Engineer: The target is a phosphopantetheine-binding protein from Paenibacillus, possibly just one domain of it: MNRDQCKQQLLEVMRTKLNLHHIERLEEKMHLQEELRIDSVTLIQLLVYIELEMGYEVPDEDIEPSTFKTVEGLIDFIATLERNDLHQVSVQSNTEDKQ

The starting binder is a nanobody, numbered sequentially along its chain rather than by an antibody scheme: QVQLQESGGGTVQPGGSLKLSCSAAPETPGFSVILGWFRQAPGQEREFVAGIFQSSGRPYYADSVKGRFTISRDNAMNAVYLQMNSVKAEDTAVYYCAAFRLYEDDGDFSIYIYWGQGTQVTVSS

Predicted complex (target, then binder):
């Protein structure tokens, strides 16, 4: 995954889904809570969107808002996730059923 | 829209156990992505405790409660439970049930959060 692509996807989710309109760009050294003002409720919403919108499988043992302090930490976490290659195969099978 | 009811709060001694319950009204519309628990102590922001994805049944826990709390669901009862074991003074809070629900609007979708009224848990000697 290109880190710039990941930042753009996260920024789009933050601005359009989480209504964080004060965020105009992401830099990896930015702190999620102190600079971007993402509280624990909003961070859980973001993780749900990462799984559902961005097509990643989030492990059940790693959902903890204090685990992700910076944008860099969040991007590193996403890089460890399964990209749903198996789920992407399943989605492709579903689209073939459209015939 | 979503109606959530919590129960099971009360006073418990340190090291003790308590079980919280949350149920959704039968007429609750839409689909919940996550049904779970948050808590808020006086002067603190509301913080995540535990949740379950409804599609997979997969549980999630805050680090502060892992190994001590267990979230479970009962599909027949349309209910979610939080088993609190080895409780500590820092677990004292109002516990809120929350439903993260998926809504589709004009070909796009959004996740909204619905809250119960809260149930007080007090850990004291």
């Amino acid at each position: 995954m290109n880190r710039d692509q990941c930042k753009q996807q996260l920024l789009e989710v933050m601005r359009t889904k989480l209504n964080l309109h004060h965020i105009e760009r992401l830099e990896e050294k930015m702190h999620l809570q102190e600079e971007l003002r993402i509280d624990s409720v909003t961070l859980i919403q973001l993780l749900v969107y990462i799984e559902l919108e961005m097509g990643y499988e989030v492990p059940d043992e790693d959902i903890e808002p204090s685990t992700f302090k910076t944008v860099e930490g969040l991007i590193d976490f996403i890089a460890t996730l399964e990209r749903n290659d198996l789920h992407q195969v399943s989605v492709q099978s579903n689209t073939e059923d459209k015939q | 829209q979503v109606q959530l009811q919590e129960s099971g709060g009360g006073t418990v001694q340190p090291g003790g156990s308590l079980k919280l319950s949350c149920s959704a009204a039968p007429e609750t519309p839409g689909f919940s992505v996550i049904l779970g628990w948050f808590r808020q102590a006086p002067g603190q922001e509301r913080e995540f405790v535990a949740g379950i994805f409804q599609s997979s049944g997969r549980p999630y826990y805050a680090d502060s409660v892992k190994g001590r709390f267990t979230i479970s669901r009962d599909n027949a009862m349309n209910a979610v439970y939080l088993q609190m074991n080895s409780v500590k003074a820092e677990d004292t809070a109002v516990y809120y049930c929350a439903a993260f629900r998926l809504y589709e609007d004009d070909g796009d979708f959004s996740i909204y959060i619905y809250w119960g009224q809260g149930t007080q848990v007090t850990v004291s000697s």

How does it sit on the target?

Analyst: The prediction can't place it with any confidence. All the structures and binding changes here are computed, and none is measured.

Engineer: What does Pro59 to Ile do in the binder's CDR2?

Analyst: Predicted binding is stronger, and this mutant becomes the working design. The nanobody now has a credible pose, though Ile59 only grazes target Asp62. So small a contact hardly explains the gain. Replacing proline may instead free the backbone to present neighbouring residues better.

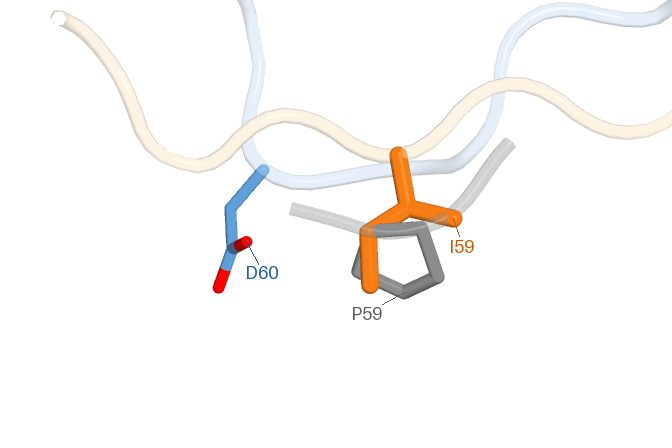
Pro59 to Ile near target Asp60, with the old side chain gray, the new one orange and target residues blue. Throughout, dashed lines are the polar contacts of just the one model drawn; the discussion ignores those that don't recur across predictions.

Engineer: And Asp108 to Tyr, in CDR3?

Analyst: It is predicted to impair binding. Asp108 forms a salt bridge with target Lys17, while also lying near the like charge of target Glu53. With neutral tyrosine, the pose becomes uncertain. Perhaps the attraction outweighs the repulsion in this design, so Asp108 stays.

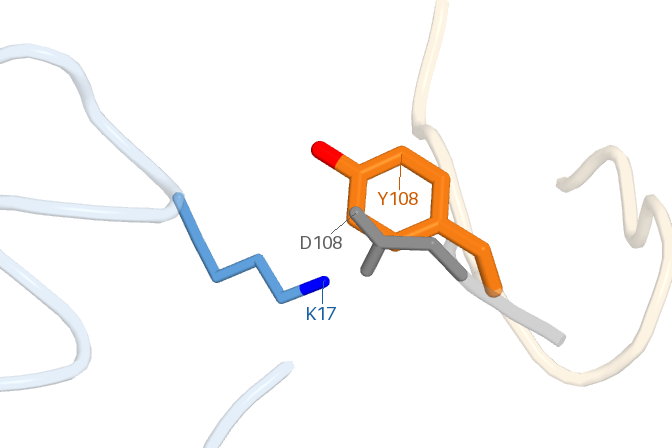
Asp108 to Tyr, with target Lys17.

Engineer: What about Ile111 to Leu, also in CDR3?

Analyst: The modelled interaction gets weaker. Ile111 rests against Val48 and Tyr49 on a target helix, and the leucine mutant has no reliable placement. The two side chains are equally large and similarly hydrophobic, differing in where they branch, so the contacts offer no clear explanation.

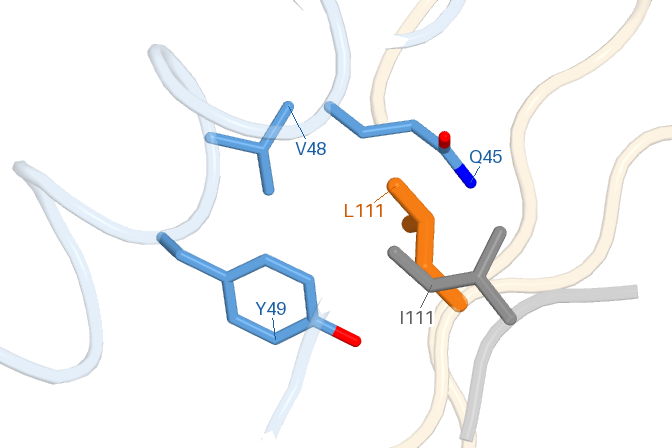
Ile111 to Leu, with target Gln45, Val48 and Tyr49.

Engineer: Suppose we change Ile111 to Gly.

Analyst: That is expected to hurt. Glycine has no side chain to cover target Val48 and Tyr49, and it makes the loop more flexible. Either could be why the pose is no longer well defined.

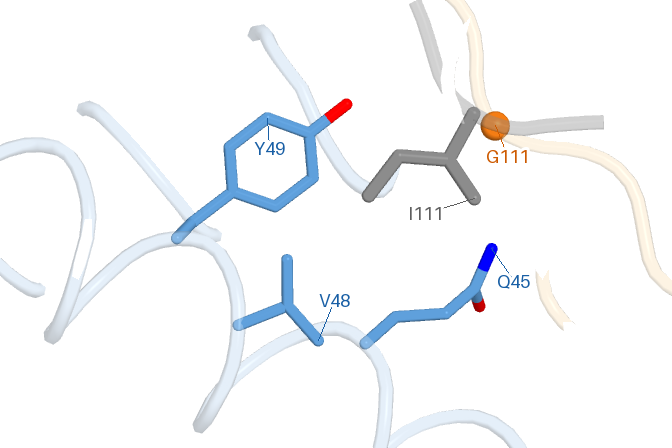
Ile111 to Gly, beside target Gln45, Val48 and Tyr49.

Engineer: How about Phe31 to Leu, Arg58 to Gly and Ile113 to Arg together?

Analyst: Predicted binding is weaker. Phe31 in CDR1 has no consistent contact, but Arg58 in CDR2 hydrogen-bonds to the backbone of the target loop at Val58, Pro59 and Glu61. Ile113 in CDR3 leans on target Gln45. The mutant has no dependable pose. Losing arginine's reach to that loop is a plausible cause, though the three mutations can't be separated.

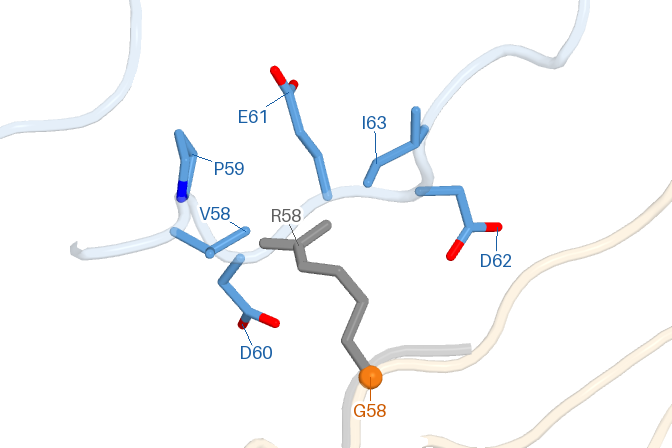
Arg58 to Gly, laid onto the earlier design's pose, with the target stretch from Val58 to Ile63.

Engineer: Next, Pro29 to Gln, Ile59 to Glu and Asp108 to Trp?

Analyst: The set is predicted to diminish binding, and the nanobody's placement turns doubtful. Pro29 in CDR1 makes no lasting contact. Glu59 would bring a negative charge near target Asp62, and Trp108 can't form the salt bridge to target Lys17. Either might contribute, and the working design stays as it is.

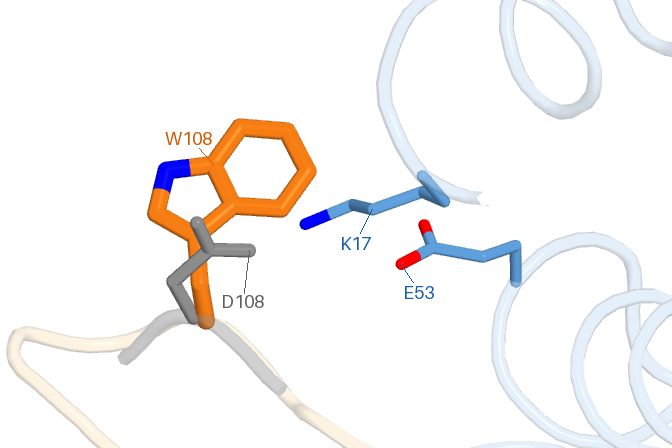
Asp108 to Trp, laid onto the earlier design's pose, with target Lys17 and Glu53.

Engineer: What happens with Ser55 to Arg, Phe100 to Leu and Glu104 to Asn?

Analyst: The modelled interaction weakens, with no trustworthy pose left. Of these positions, only Phe100 in CDR3 touches the target consistently, lying across Val41, Ile44 and Gln45. Leucine may cover that largely hydrophobic surface less well than a broad ring, although the other mutations could matter too.

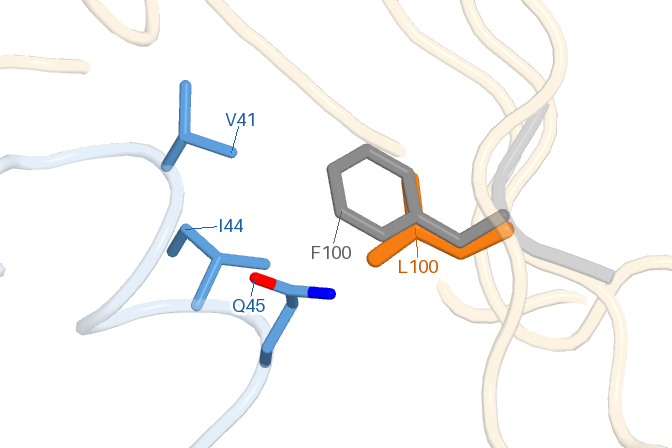
Phe100 to Leu, with target Val41, Ile44 and Gln45.

Engineer: And Phe53 to Leu, Glu104 to Pro and Ile113 to Val?

Analyst: Together they are expected to hurt. Phe53 in CDR2 sits against target Val48 and Glu51, Ile113 meets target Gln45, and Glu104 has no regular partner. The mutant shrinks two contacting side chains and constrains CDR3 with a proline. Its pose is unresolved, and no single mutation can be blamed.

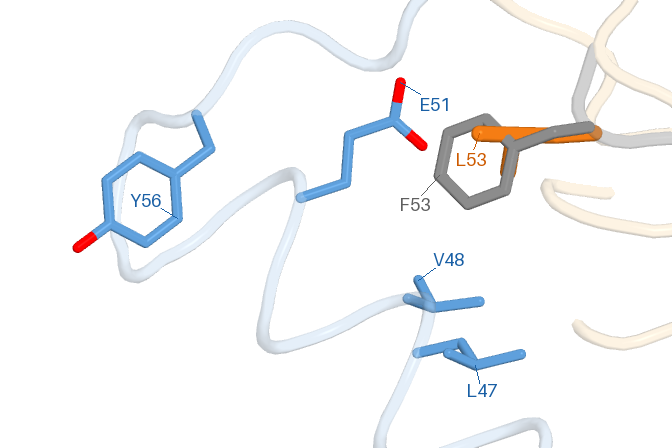
Phe53 to Leu, with target Leu47, Val48, Glu51 and Tyr56.

Engineer: What does Phe109 to Leu do alone?

Analyst: Predicted binding is about the same. Phe109 in CDR3 only brushes target Tyr49. Leu109 makes backbone hydrogen bonds with target Lys17 and Tyr49, and binder Ile111 gains one with that tyrosine. However, binder Phe38 comes off target Ser40, and binder Phe100 comes off target Val41. Gains and losses seem to cancel, and the working design keeps Phe109.

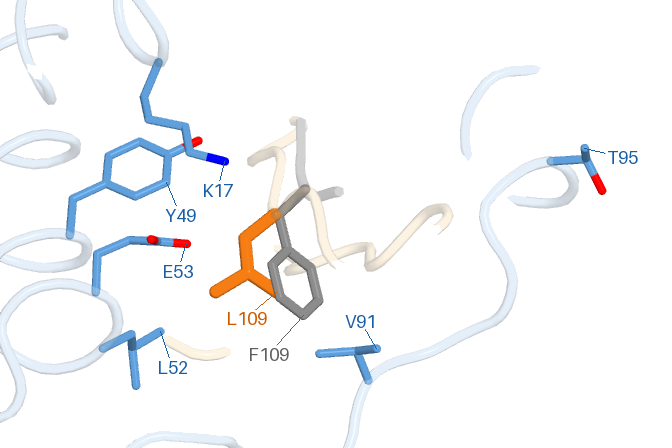
Phe109 to Leu, with target residues including Lys17, Tyr49, Leu52 and Glu53.

Engineer: Now Phe53 to Ile, Asp108 to Leu and Phe109 to His?

Analyst: This combination is predicted to impair binding, and its pose is uncertain. It removes the ring lying on target Val48 and Glu51, drops the charge paired with target Lys17, and puts a more polar ring near target Tyr49. That fits the other Asp108 replacements, without singling out a cause.

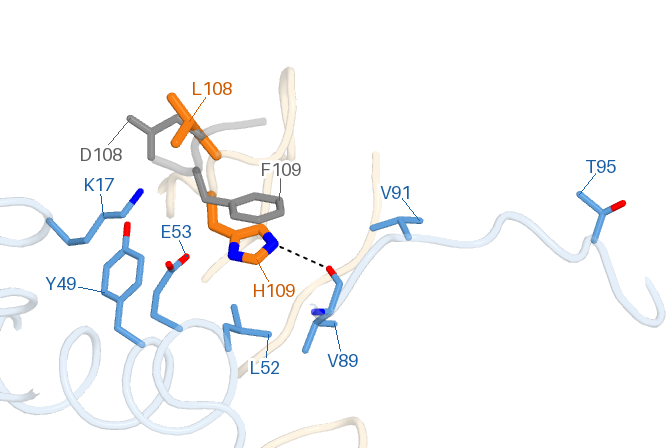
Phe109 to His and Asp108 to Leu, with target residues including Lys17, Tyr49 and Glu53.

Engineer: How does Ile113 to Leu fare?

Analyst: Predicted binding is weaker. Ile113 lies against target Gln45, whereas the leucine mutant can't be placed reliably. Isoleucine branches nearer the backbone, which may suit the local shape, but that one contact doesn't settle the reason.

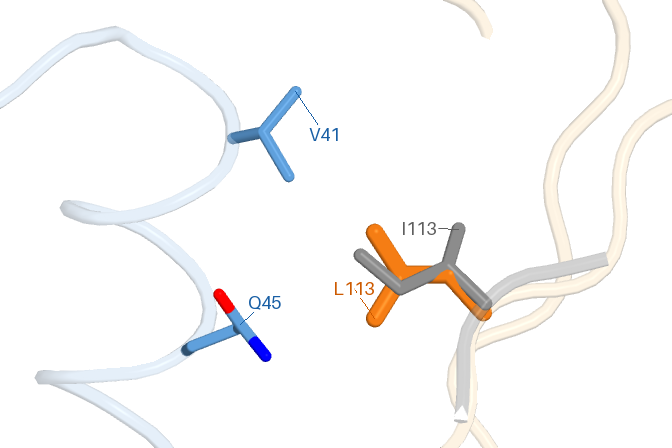
Ile113 to Leu, with target Val41 and Gln45.

Engineer: And Ile111 to Lys?

Analyst: The modelled interaction gets much weaker, and no convincing pose remains. Lysine puts a charge where isoleucine covers target Val48 and Tyr49. Burying a charge without a partner is costly, which probably makes it a poor match for this patch.

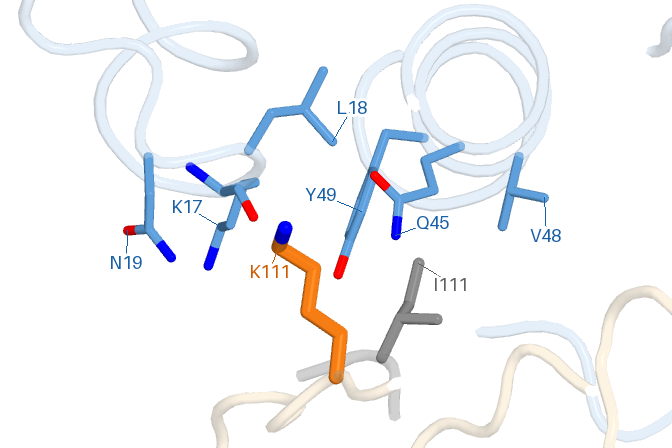
Ile111 to Lys, with target residues including Lys17, Gln45, Val48 and Tyr49.

Engineer: What about Ile34 to Phe, Ser110 to Arg and Ile111 to Leu?

Analyst: The trio is predicted to boost binding and becomes the working design. In CDR1, Ile34 touches target Val48, while the larger Phe34 spans target Ile44 as well. Ser110 only skims target Tyr49, but Arg110 reaches the backbone of target Thr16 with a hydrogen bond. Leu111 keeps the contacts with target Val48 and Tyr49, adds target Gln45 and makes a backbone hydrogen bond with the tyrosine. Elsewhere, binder Tyr60 gains a hydrogen bond to target Glu51. Leu111 alone is unfavourable in the earlier design, so its companions seem to matter.

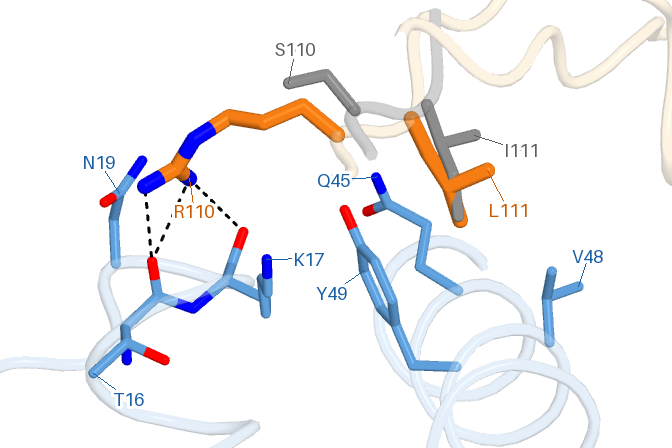
Ile111 to Leu and Ser110 to Arg, with target residues including Thr16, Gln45, Val48 and Tyr49.

Engineer: What if we then change Leu111 to Ile?

Analyst: The modelled interaction is essentially unchanged, so Leu111 stays. Isoleucine gives up target Gln45 but retains target Val48 and Tyr49, including the backbone hydrogen bond. Either hydrophobic residue serves here, which points to Phe34, Arg110 or both as the source of the preceding gain.

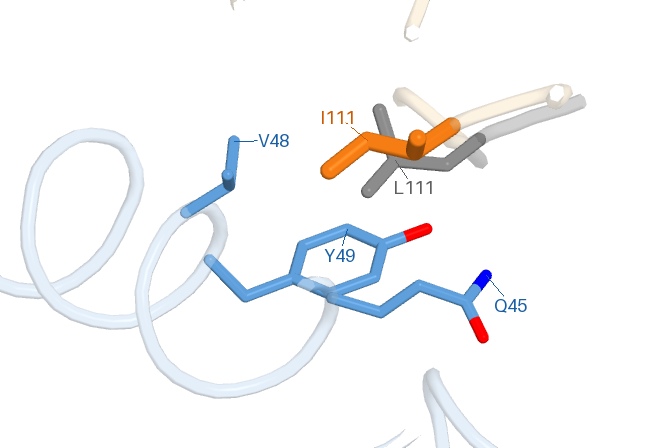
Leu111 to Ile, with target Gln45, Val48 and Tyr49.

Engineer: How about Phe53 to Leu, Ser56 to Asn and Gly107 to Ser?

Analyst: Predicted binding is stronger, and all three join the working design. Leu53 keeps phenylalanine's contacts with target Val48 and Glu51 but lets go of target Leu47. In CDR2, Asn56 trades serine's hydrogen bond to target Glu51 for light contact with target Glu51, Glu57 and Val58. Position 107 has no steady contact either way. These local changes don't explain the gain, though binder Phe109 now settles against target Tyr49 and Glu53, which may contribute.

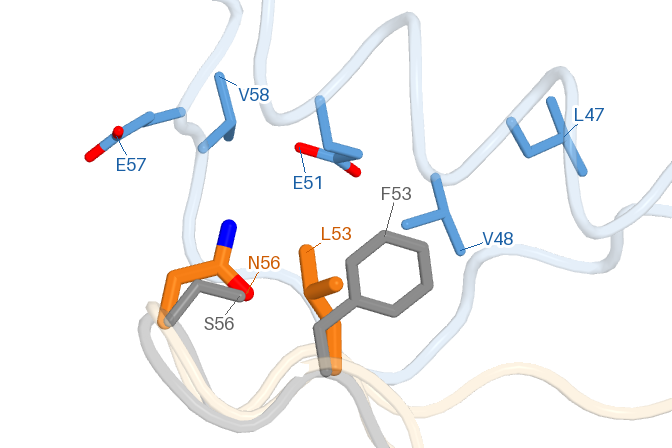
Phe53 to Leu and Ser56 to Asn, with target Leu47, Val48, Glu51, Glu57 and Val58.

Engineer: What does Tyr112 to Pro do in CDR3?

Analyst: It is expected to help, and it is carried forward. Neither residue touches the target consistently, so proline may act by restricting the loop's shape. Binder Asn56 gains a hydrogen bond to target Glu51, and binder Arg58 gains one to the backbone of target Glu61. Binder Phe109 now rests on target Lys17 instead of hydrogen-bonding to it. The salt bridge between binder Asp108 and that lysine disappears, so it looks dispensable in this design.

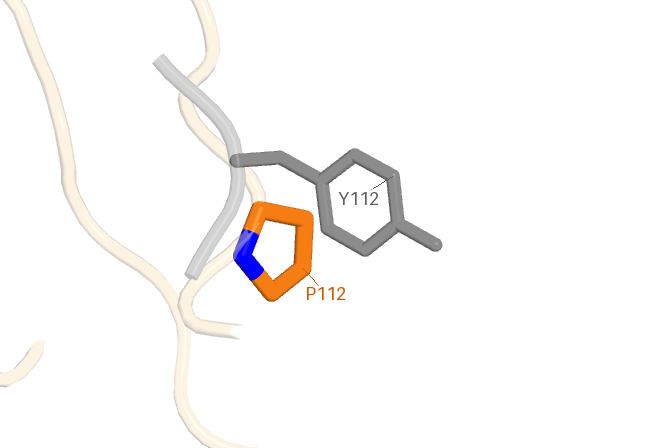
Tyr112 to Pro, with no target residue close enough to be drawn.

Engineer: And Ser55 to Val, Phe100 to Leu and Phe109 to Glu?

Analyst: Predicted binding is far weaker. Val55, like serine, only grazes target Leu52. Leu100 keeps target Gln45 but swaps target Ile44 for Val48. Glu109 loses the ring's packing against target Lys17 and Tyr49 and forms no lasting salt bridge in return. Binder Ile113 also leaves target Gln45. Removing the two aromatic rings is the likeliest cause, so the working design keeps them.

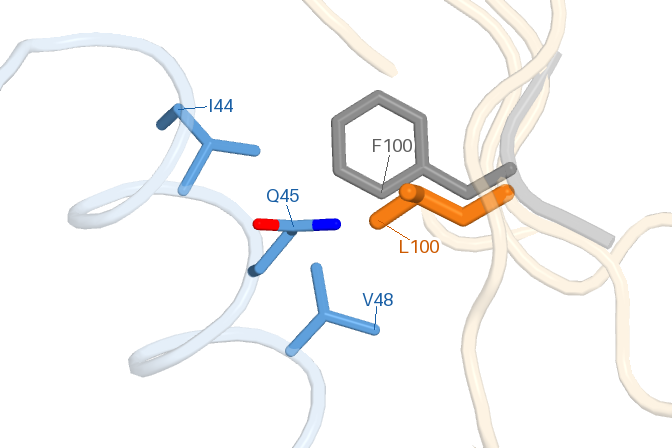
Phe100 to Leu, with target Ile44, Gln45 and Val48.

Engineer: What about Val33 to Asp, Phe100 to Leu and Phe109 to Glu?

Analyst: These are predicted to diminish binding sharply, and the pose shifts. Val33 in CDR1 rests on target Leu52, a contact the charged aspartate loses. Leu100 holds only target Gln45, Glu109 merely brushes target Asn19, and binder Leu111 comes off target Val48. Both mutants carrying Leu100 and Glu109 fare much worse in the predictions, which implicates that pair without separating its members.

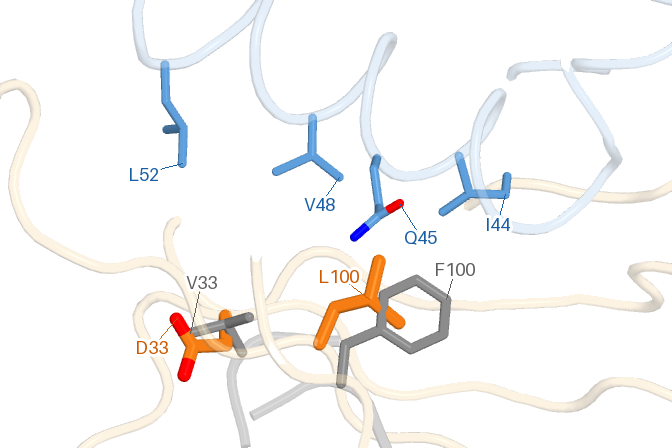
Phe100 to Leu and Val33 to Asp, with target Ile44, Gln45, Val48 and Leu52.

Engineer: Which design comes out best overall?

Analyst: The working design that gains Pro112, which also carries Phe34, Leu53, Asn56, Ile59, Ser107, Arg110 and Leu111. Its predicted binding is far stronger than the start's, though confidence in the interface is only moderate.

Its sequence is: QVQLQESGGGTVQPGGSLKLSCSAAPETPGFSVFLGWFRQAPGQEREFVAGILQSNGRIYYADSVKGRFTISRDNAMNAVYLQMNSVKAEDTAVYYCAAFRLYEDDSDFRLPIYWGQGTQVTVSS

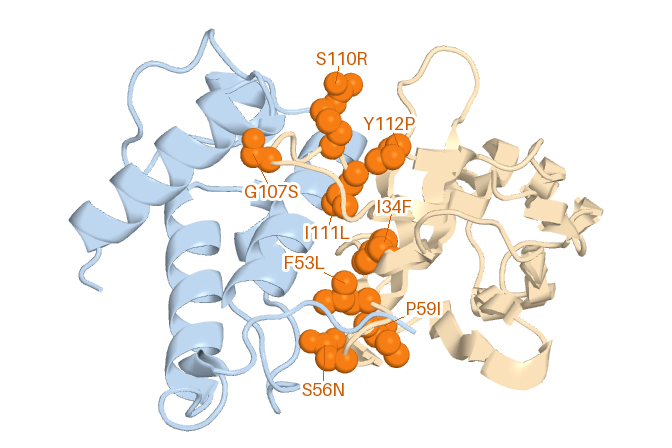
The whole final complex, with the target pale blue, the binder pale orange and side chains that differ from the start as orange spheres.

Engineer: So what does this target want from a binder?

Analyst: The predictions favour hydrophobic cover along the target helix from Val41 to Leu52. Binder Phe34 and Phe100, with framework Phe38, Phe48 and Trp115, supply rings around target Val41, Ile44, Gln45 and Val48. Aliphatic Val33 and Leu53 cover target Leu52, while Leu111 and Ile113 meet target Gln45. Binder Phe109 lies on target Lys17 and Tyr49, and leucine is tolerated there in an earlier design.

Beside that patch, they favour polar partners for target Glu51: hydrogen bonds from binder Asn56 and Tyr60, and a salt bridge from binder Arg58, which also reaches the target loop's backbone. Isoleucine at binder position 59 and proline at 112 are each predicted to help, probably through loop shape.

They disfavour glycine or lysine at binder position 111 and leucine at 113. Acidic residues at 33 or 109 and leucine at 100 also look risky, though those appear only in combinations. Even a conservative swap needs judging in context, since Leu111 is predicted to hurt in one design and matches isoleucine in another.